The target is a metallo-beta-lactamase domain-containing protein from unclassified Chloroflexota, and the sequence used may be one domain of it. Its site sets a mixed chemical problem. Strands offer greasy side chains such as Leu3, Phe5, Trp7, Leu15 and Val17, while the surrounding loops and helices bring charge and polarity: Asp18, Asp65, Lys109 and the histidines His61, His63 and His66. A binder must cover the first group without burying charge badly, and satisfy the second. Every structure and outcome below is computed by a model, not measured, so whether any design really binds is unknown. Each trial edits the working design, meaning the best one so far.

Target sequence: MSLAFRWLGVAGVELRVDGQRLAVDPFFTRPSLMGLINPVRPNAQLVAEKLPACEFVLVTHSHWDHIMDVPDVLRHTQATAIGSVNTCQLLRVLGVDDLQLKETQAGDKLSLGAF

Starting binder, 74 residues: SKIEAELVVDEEDVAIMEVEITEGDETVTFTFTYEFDDDGEVISLTMRMEITEDGVTEVYEYEAQGEGWVEVNN

Computed backbone of the complex, before any changes:
Amino acid sequence: MSLAFRWLGVAGVELRVDGQRLAVDPFFTRPSLMGLINPVRPNAQLVAEKLPACEFVLVTHSHWDHIMDVPDVLRHTQATAIGSVNTCQLLRVLGVDDLQLKETQAGDKLSLGAF
Amino acid sequence: SKIEAELVVDEEDVAIMEVEITEGDETVTFTFTYEFDDDGEVISLTMRMEITEDGVTEVYEYEAQGEGWVEVNN
Repeated sequence: MSLAFRWLGVAGVELRVDGQRLAVDPFFTRPSLMGLINPVRPNAQLVAEKLPACEFVLVTHSHWDHIMDVPDVLRHTQATAIGSVNTCQLLRVLGVDDLQLKETQAGDKLSLGAF
Repeated sequence: SKIEAELVVDEEDVAIMEVEITEGDETVTFTFTYEFDDDGEVISLTMRMEITEDGVTEVYEYEAQGEGWVEVNN
């Protein structure tokens, strides 16, 4: 078993298990002091640079600032996002295809696959 | 390898995600603990990694600081 982990910044963590990539709360877009005047926006190029491949995205919290980059990650990587009902509904509003969403609730264990 | 994930806690100020990876007699469990302030900003991210191999268990705990992980002293 080959294991690696990397902090993506803020809330984001990448786990690698035998070449498979799992992201937890990937969040790359950050407001700056100059950005306080302008709305914070997703940065798809930064997302693609920081997380070029990923099979699963785990979303632990449904706040807008925690899920801002998730749609671009899912679009770029074709990953499956796993989160609460509220999280998945927010992702649907943000344009994520229901086929890439898997709803869970606290206490439920989900199998992500066997390798 | 078998990977299982569980959202253990999903509350306003705390989120806990557990990822368990099993291969034969080896088990690795990651526990990510997030703490949030009243504005929803992350004020703490801790990762606990528990590795069991051949009946022997080792525990590592890290806190995200600056640009990387810092081991938590016991």

Problem: Trial 1 makes two edits to the binder, Met17Trp in a strand and Val70Ile in a loop near the end of the chain. The starting design has no reliable modelled placement on the target, so the old contacts are unknown. What do the edits do?

Solution: The calculation favors them by a wide margin, and both carry forward. Trp17 now lies against target Leu58, Val59, Thr60 and Ile82 and hydrogen-bonds to the backbone of Val59. Ile70 rests on Phe5 and pairs with it backbone to backbone. A likely reason is that the broad Trp ring covers much greasy surface, though the two edits are not separated.

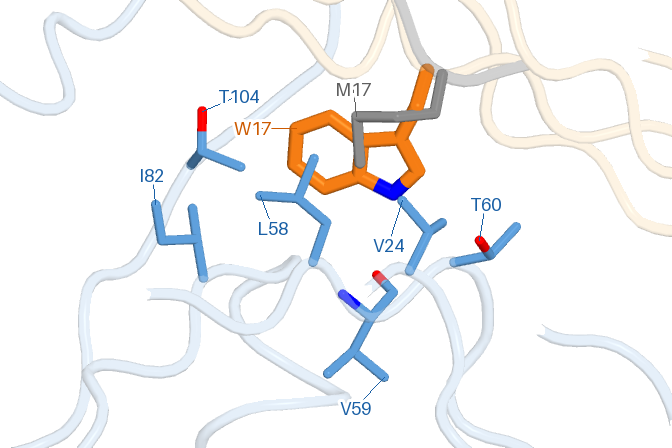
Met17Trp, with the old side chain in gray, the new one in orange and target residues Val24, Leu58, Val59, Thr60, Ile82 and Thr104 in blue. In every panel, a dashed line is a polar contact in that particular model; the text goes by what most predictions agree on, which may be fewer bonds.

Problem: Trial 2 combines Ser1Arg, Glu63Val and Ala64Pro, all in binder loops. Ser1 hydrogen-bonds to target Asp18 and pairs with the backbone of Phe115; Glu63 only grazes Trp7; Ala64 sits against Trp7. Is the set an improvement?

Solution: No, it is disfavored, and the working design stays. Yet Arg1 forms a salt bridge with Asp18 and also touches Val17, and Pro64 keeps Trp7. Val63 loses its slight contact. These local changes do not explain the result; elsewhere, binder Leu45 comes away from Trp7 and Glu4 from Lys109.

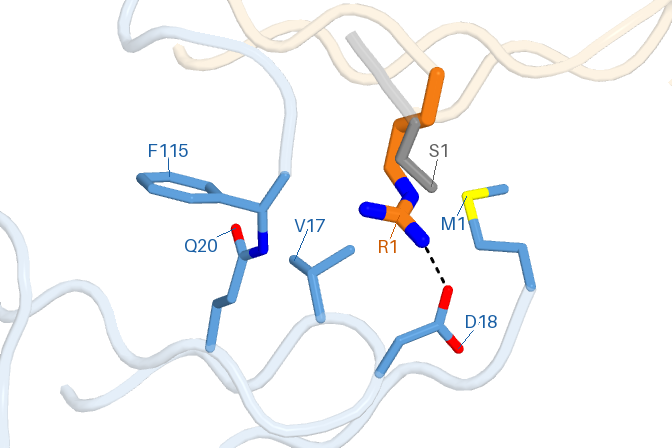
Ser1Arg, with target residues Met1, Val17, Asp18, Gln20 and Phe115.

Problem: Trial 3 makes Val19Glu in a strand, with Glu41Ile and Gln65Ile in loops. Val19 rests on target Leu22, Glu41 sits near the like-charged Asp65, and Gln65 has marginal contact with Trp7. What follows?

Solution: The modelled interaction gets far weaker, and the edits are dropped. The model no longer places the binder reliably, so there are no new contacts to read. Putting a charge where Val19 met a greasy Leu is a plausible cause, but the trial does not isolate it.

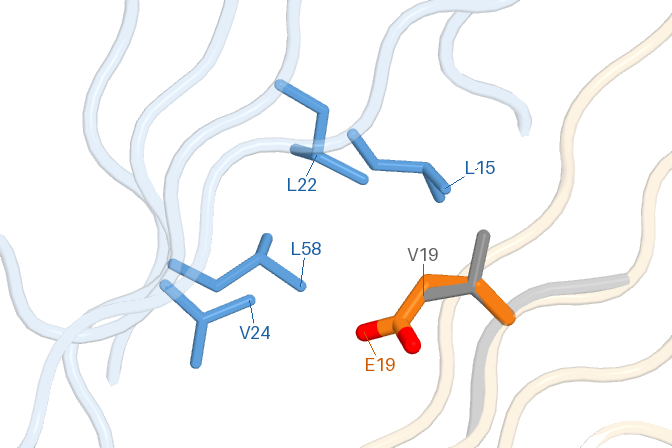
Val19Glu, with target residues Leu15, Leu22, Val24 and Leu58.

Problem: Trial 4 tests Glu20Leu and Tyr62Trp in strands and Glu63Leu in a loop. Glu20 grazes target Lys109, Tyr62 covers Phe5, and Glu63 grazes Trp7. Does more greasy surface help?

Solution: The calculation hardly distinguishes the two designs, so the working design stays. Trp62 still covers Phe5, Leu20 still grazes Lys109, and Leu63 has no lasting contact. One aromatic ring probably does the other's job at position 62. Elsewhere, binder Phe30 gains Leu3 and Phe5, but Glu67 loses a salt bridge with Lys50.

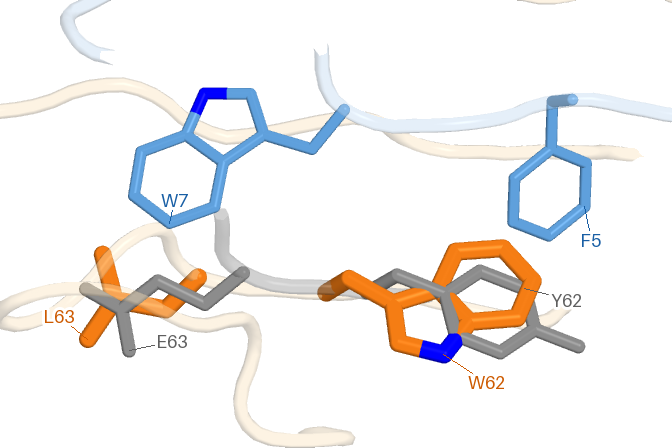
Tyr62Trp and Glu63Leu, with target residues Phe5 and Trp7.

Problem: Trial 5 makes Asp10Tyr and Tyr34His in strands and Val42Thr in a loop. Asp10 is at the margin of target Thr60, His61 and Ser84. Tyr34 touches Ala11, Val24, Asp25 and Thr60 and hydrogen-bonds to the backbone of Ala11. Val42 lies on Ala11 and His66. Better or worse?

Solution: Neither, to any clear degree; the edits are not kept. Tyr10 stays marginal, and His34 retains only Thr60. Thr42 keeps Ala11 and gains a hydrogen bond to His66, as its polar group allows, which may offset some of the loss at 34.

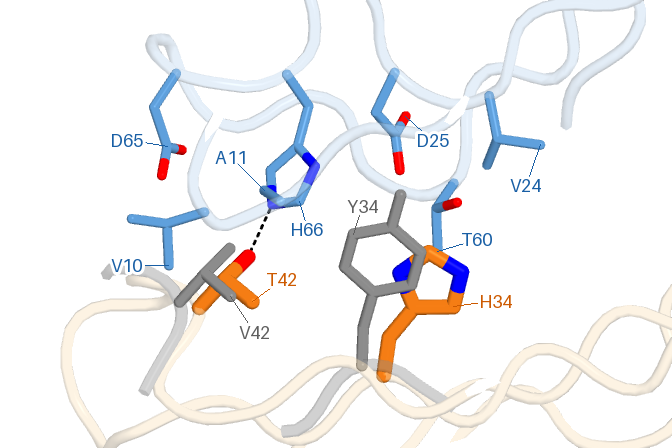
Tyr34His and Val42Thr, with target residues Val10, Ala11, Val24, Asp25, Thr60, Asp65 and His66.

Problem: Trial 6 combines Ser1Arg, Trp17Phe and Gly68Glu. Ser1 holds Asp18 and the backbone of Phe115, Trp17 covers Leu58, Val59, Thr60 and Ile82 and bonds to Val59's backbone, and loop residue Gly68 pairs with the backbone of Trp7. Can the binder absorb all three?

Solution: The set is strongly disfavored, and the working design stays. The modelled placement is no longer reliable, so no contacts can be compared. Phe has no polar side-chain group to replace Trp17's hydrogen bond, which may contribute, but the three edits are entangled.

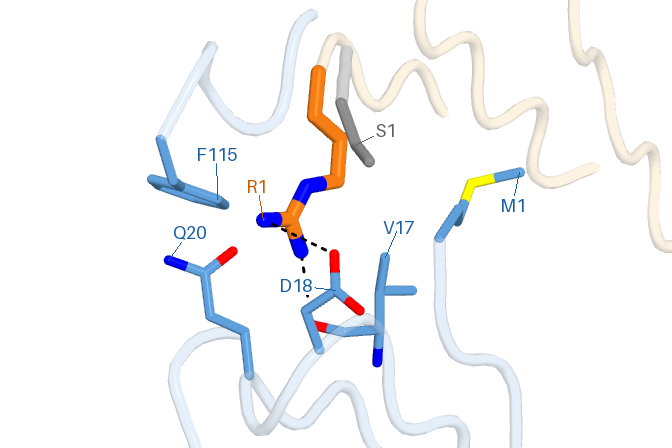
Ser1Arg, with target residues Met1, Val17, Asp18, Gln20 and Phe115.

Problem: Trial 7 makes Phe36Met in a strand, with Ala64Asp and Glu71Phe in loops. Phe36 rests on target His61 and His66, Ala64 on Trp7, and Glu71 only brushes Leu3 and Ala4. What is the verdict?

Solution: The modelled interaction gets weaker, and nothing is carried forward. Met36 keeps His61 but loses His66. Asp64 is left with slight contacts to Trp7, Val10 and Ala11, while Phe71 gains Ala4. A charged Asp probably suits greasy Trp7 less well than Ala does.

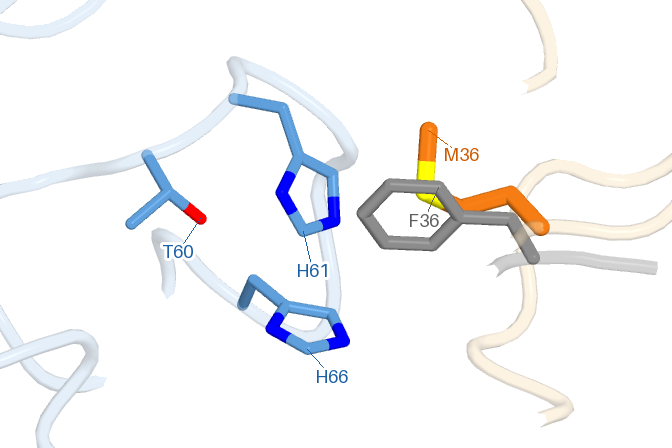
Phe36Met, with target residues Thr60, His61 and His66.

Problem: Trial 8 changes three strand residues: Glu6Asn, Asp10Gly and Tyr34Leu. Glu6 touches target Gly107, Asp108 and Lys109 and bonds to Gly107's backbone. Asp10 is marginal near Thr60, His61 and Ser84, and Tyr34 makes the contacts described in trial 5. How does the set fare?

Solution: It is disfavored, and the working design stays. Asn6 keeps only Lys109, Gly10 touches nothing steadily, and Leu34 keeps only Asp25. Neutral Asn gives up the attraction between Glu6 and Lys109, one possible cost among the three edits.

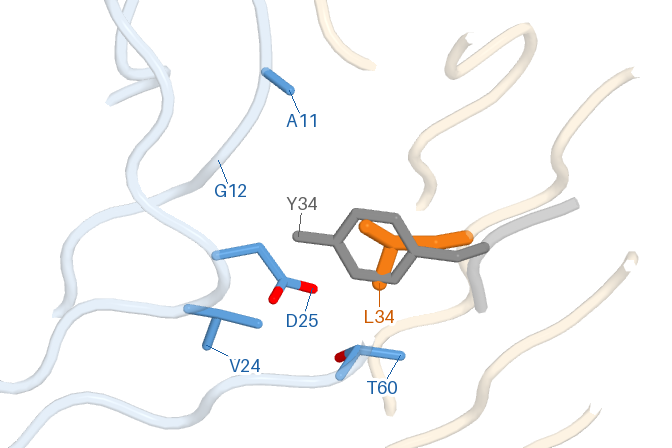
Tyr34Leu, with target residues Ala11, Gly12, Val24, Asp25 and Thr60.

Problem: Trial 9 pairs two strand edits, Phe36Tyr and Leu45Arg, with Gln65Asn in a loop. Phe36 covers target His61 and His66, Leu45 covers Trp7, and Gln65 grazes Trp7. Do the added polar groups pay?

Solution: The calculation disfavors them heavily, and they are discarded. Tyr36 does hydrogen-bond to His61 while still resting on it, but His66 is lost. Arg45 shifts from Trp7 to Ala11, and Asn65 has no steady contact. Arg's charge is probably a poor match for this greasy patch, though its share of the loss is unknown.

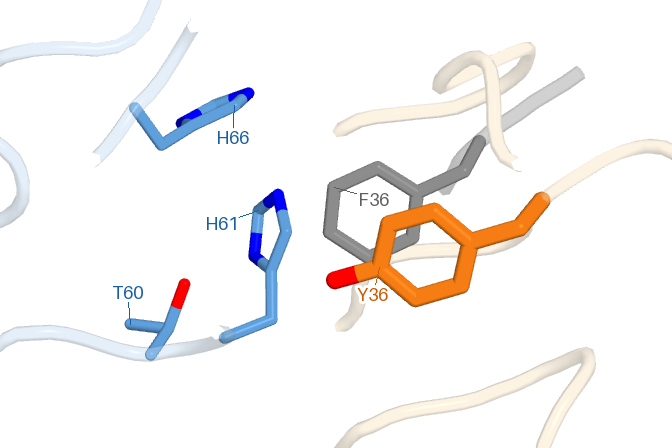
Phe36Tyr, with target residues Thr60, His61 and His66.

Problem: Trial 10 makes Leu7Ser in a strand and Gln65Ile in a loop. Leu7 rests on target Thr104, and Gln65 grazes Trp7. What changes?

Solution: The modelled interaction gets weaker, so the working design stays. Ser7 pairs with the backbone of Gly107 but no longer covers Thr104, and Ile65 makes no lasting contact. Ser is smaller and more polar than Leu, which fits the lost coverage. Binder Trp17 also loses Val59.

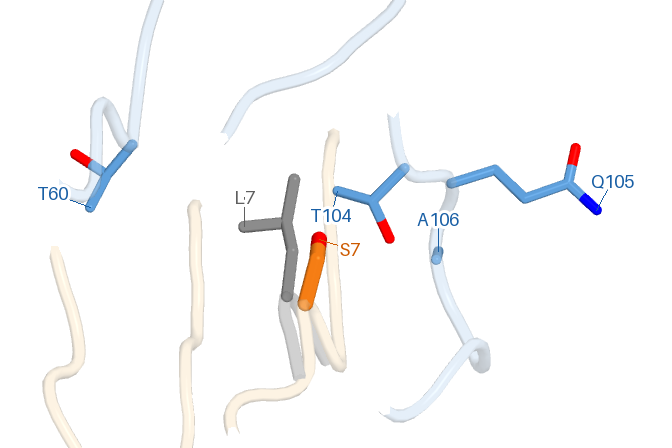
Leu7Ser, with target residues Thr60, Thr104, Gln105 and Ala106.

Problem: Trial 11 makes Leu7Ile and Glu26Thr in strands and Val42Ser in a loop. Leu7 covers target Thr104, Glu26 lies against Met1, and Val42 covers Ala11 and His66. Is there a gain?

Solution: The result is roughly level, and the edits are left out. Ile7 reaches Ser84, Thr104, Gln105 and Ala106 and pairs with Gly107's backbone, Thr26 keeps Met1, and Ser42 only grazes His66. Ile is as greasy as Leu and similar in size, so a small effect at 7 is unsurprising.

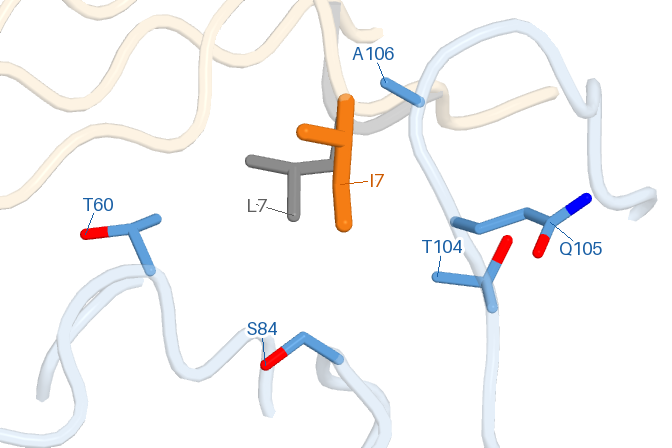
Leu7Ile, with target residues Thr60, Ser84, Thr104, Gln105 and Ala106.

Problem: Trial 12 combines Tyr62Leu in a strand with Ala64Pro and Gly66Ser in loops. Tyr62 covers target Phe5, Ala64 covers Trp7, and Gly66 brushes Trp7 and Gly9. What does the calculation say?

Solution: It favors the set, and all three edits join the working design. Leu62 still covers Phe5 and Pro64 still covers Trp7, while Ser66 has no steady contact. Elsewhere, binder Met47 reaches Trp7 and Phe30 reaches Leu3. The added greasy contact may help, but no single edit can be credited.

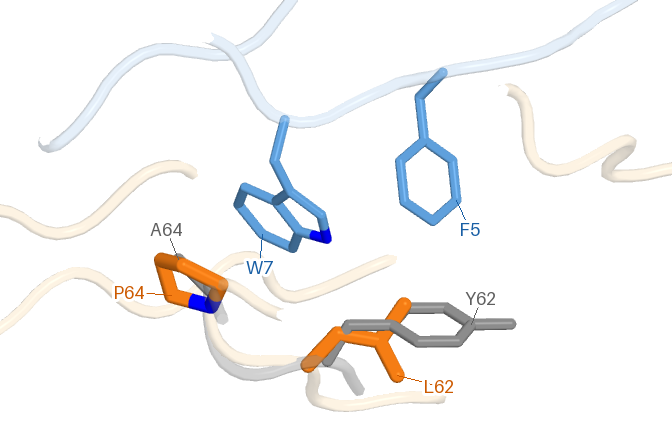
Tyr62Leu and Ala64Pro, with target residues Phe5 and Trp7.

Problem: Trial 13 makes Ser1Arg and Asn73Leu, at opposite ends of the binder chain. Ser1 hydrogen-bonds to target Asp18; Asn73 touches nothing steadily. Do they improve the fit?

Solution: Not noticeably, and the working design stays. Arg1 forms a salt bridge with Asp18, hydrogen-bonds to Gln20 and touches Val17 and Phe115. Leu73 covers Met1 and Leu3. Such additions would suggest a gain, so the contacts do not explain the level result.

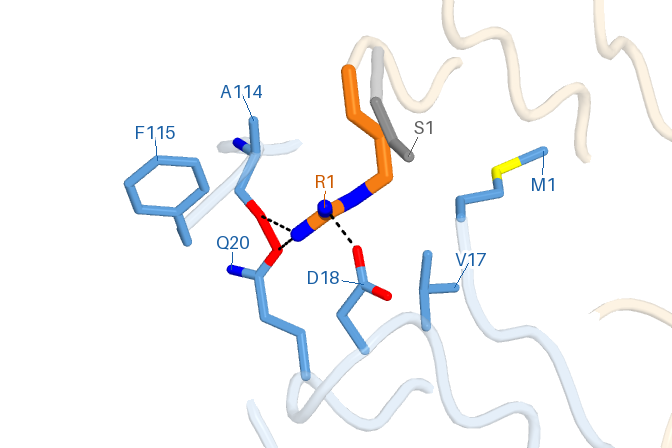
Ser1Arg, with target residues Met1, Val17, Asp18, Gln20, Ala114 and Phe115.

Problem: Trial 14 makes Val9Lys in a strand, with Glu12Pro and Gly68Glu in loops. Val9 has no steady contact, Glu12 grazes target His61, and Gly68 grazes Phe5 and Arg6. Can edits at such quiet positions matter?

Solution: The calculation favors them, and all three are carried forward. Their own contacts hardly change. Elsewhere, the backbone of binder Glu11 hydrogen-bonds to His61, and Glu67 bonds to Gly9's backbone, while Trp17 loses Thr60. The contacts give only a partial account of the gain.

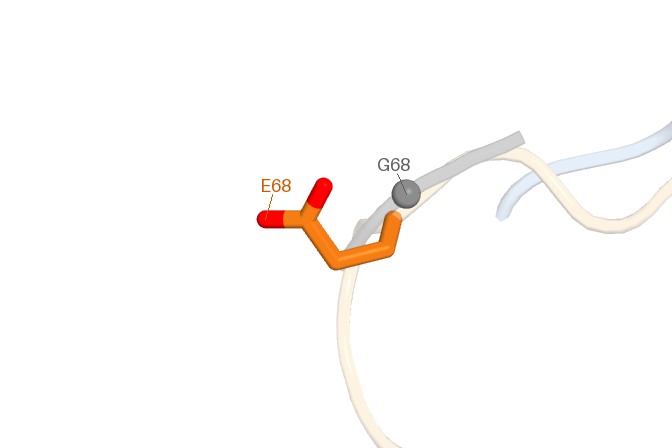
Gly68Glu, with no target residue close enough to be drawn.

Problem: Trial 15 changes three strand residues: Glu26Arg, Phe30Leu and Leu45Ala. Glu26 lies against target Met1, Phe30 against Leu3 and Leu15, and Leu45 against Trp7, Ala11 and Gly12. What is the effect?

Solution: The set is disfavored, and the working design stays. Arg26 keeps Met1, Leu30 keeps only Leu15, and Ala45 keeps only Ala11. The smaller side chains at 30 and 45 probably cover too little greasy surface.

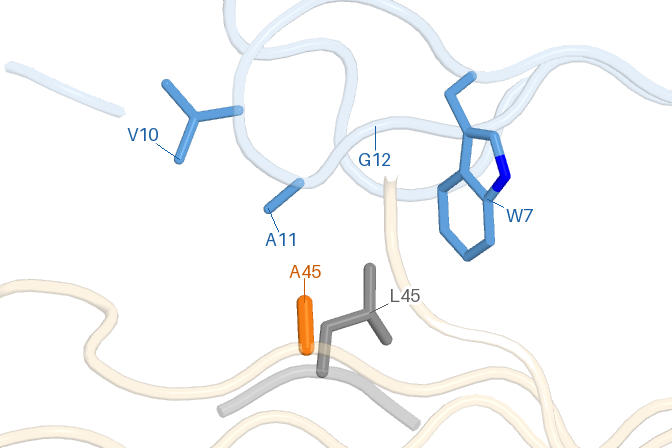
Leu45Ala, with target residues Trp7, Val10, Ala11 and Gly12.

Problem: Trial 16 makes Glu4Ala, Leu7Met and Phe32Ala, all in strands. Glu4 lies against target Lys109, Leu7 against Thr104, and Phe32 against Val13, Leu15 and Val24. Does the interface tolerate this?

Solution: The modelled interaction gets weaker, and the edits are rejected. Ala4 still touches Lys109 but without Glu's opposite charge. Met7 moves to Gly83 and pairs with Gly107's backbone. Ala32 touches nothing steadily, and losing that large ring is a likely part of the cost.

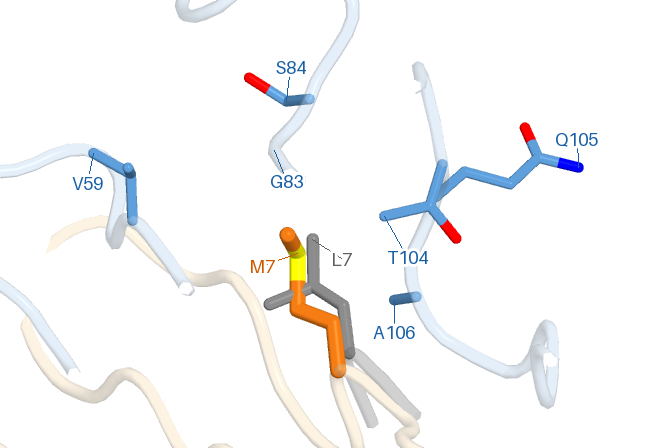
Leu7Met, with target residues Val59, Gly83, Ser84, Thr104, Gln105 and Ala106.

The overall best is therefore the design from trial 14, which carries the edits of trials 1, 12 and 14. It is predicted to be far better than the start, with a confidently modelled interface.

Final binder: SKIEAELVKDEPDVAIWEVEITEGDETVTFTFTYEFDDDGEVISLTMRMEITEDGVTEVYELEPQSEEWIEVNN

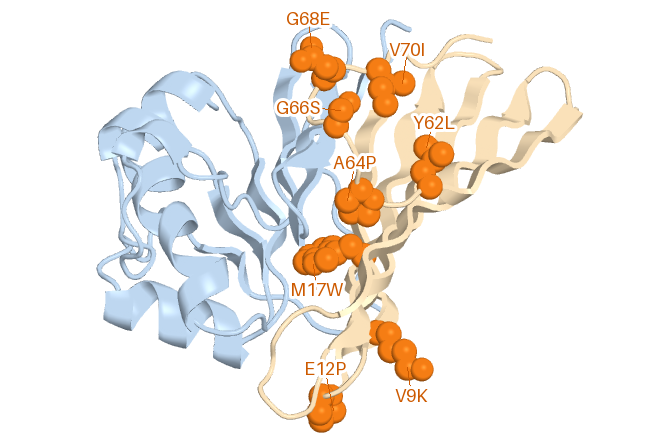
The whole final complex, with the target pale blue, the binder pale orange and the side chains that differ from the start as orange spheres.

What does this target want from a binder? The predictions favor broad greasy coverage of its strands. Trp17 sits over target Leu58, Val59 and Ile82, and the one trial that replaces it with Phe fares far worse, though other edits share the blame. Phe30 and Phe32 cover Leu3, Val13, Leu15 and Val24, where smaller side chains accompany losses. Leu45, Met47, Leu62 and Pro64 gather around Phe5 and Trp7. At 45, both Arg and Ala appear in disfavored sets; at 62, Trp is neutral and Leu belongs to a favored set. Pro64 appears in one losing and one winning set, so its own value is open.

At the rim, acidic Glu4 and Glu6 suit Lys109, and trials that neutralize either one are disfavored. Arg1 can pair with Asp18, but that brings no demonstrated gain. Position 7 accepts Ile about as well as Leu, while the sets with Ser or Met do worse. Position 42 tolerates Thr or Ser. At 34, His is tolerated within its set, whereas Leu comes with a loss.

The choices to avoid are charge facing the greasy strands, as with Glu19 or Arg45, and shrinking the large side chains that cover them. Because every trial joins several edits, these remain leanings of the model, best tested one edit at a time.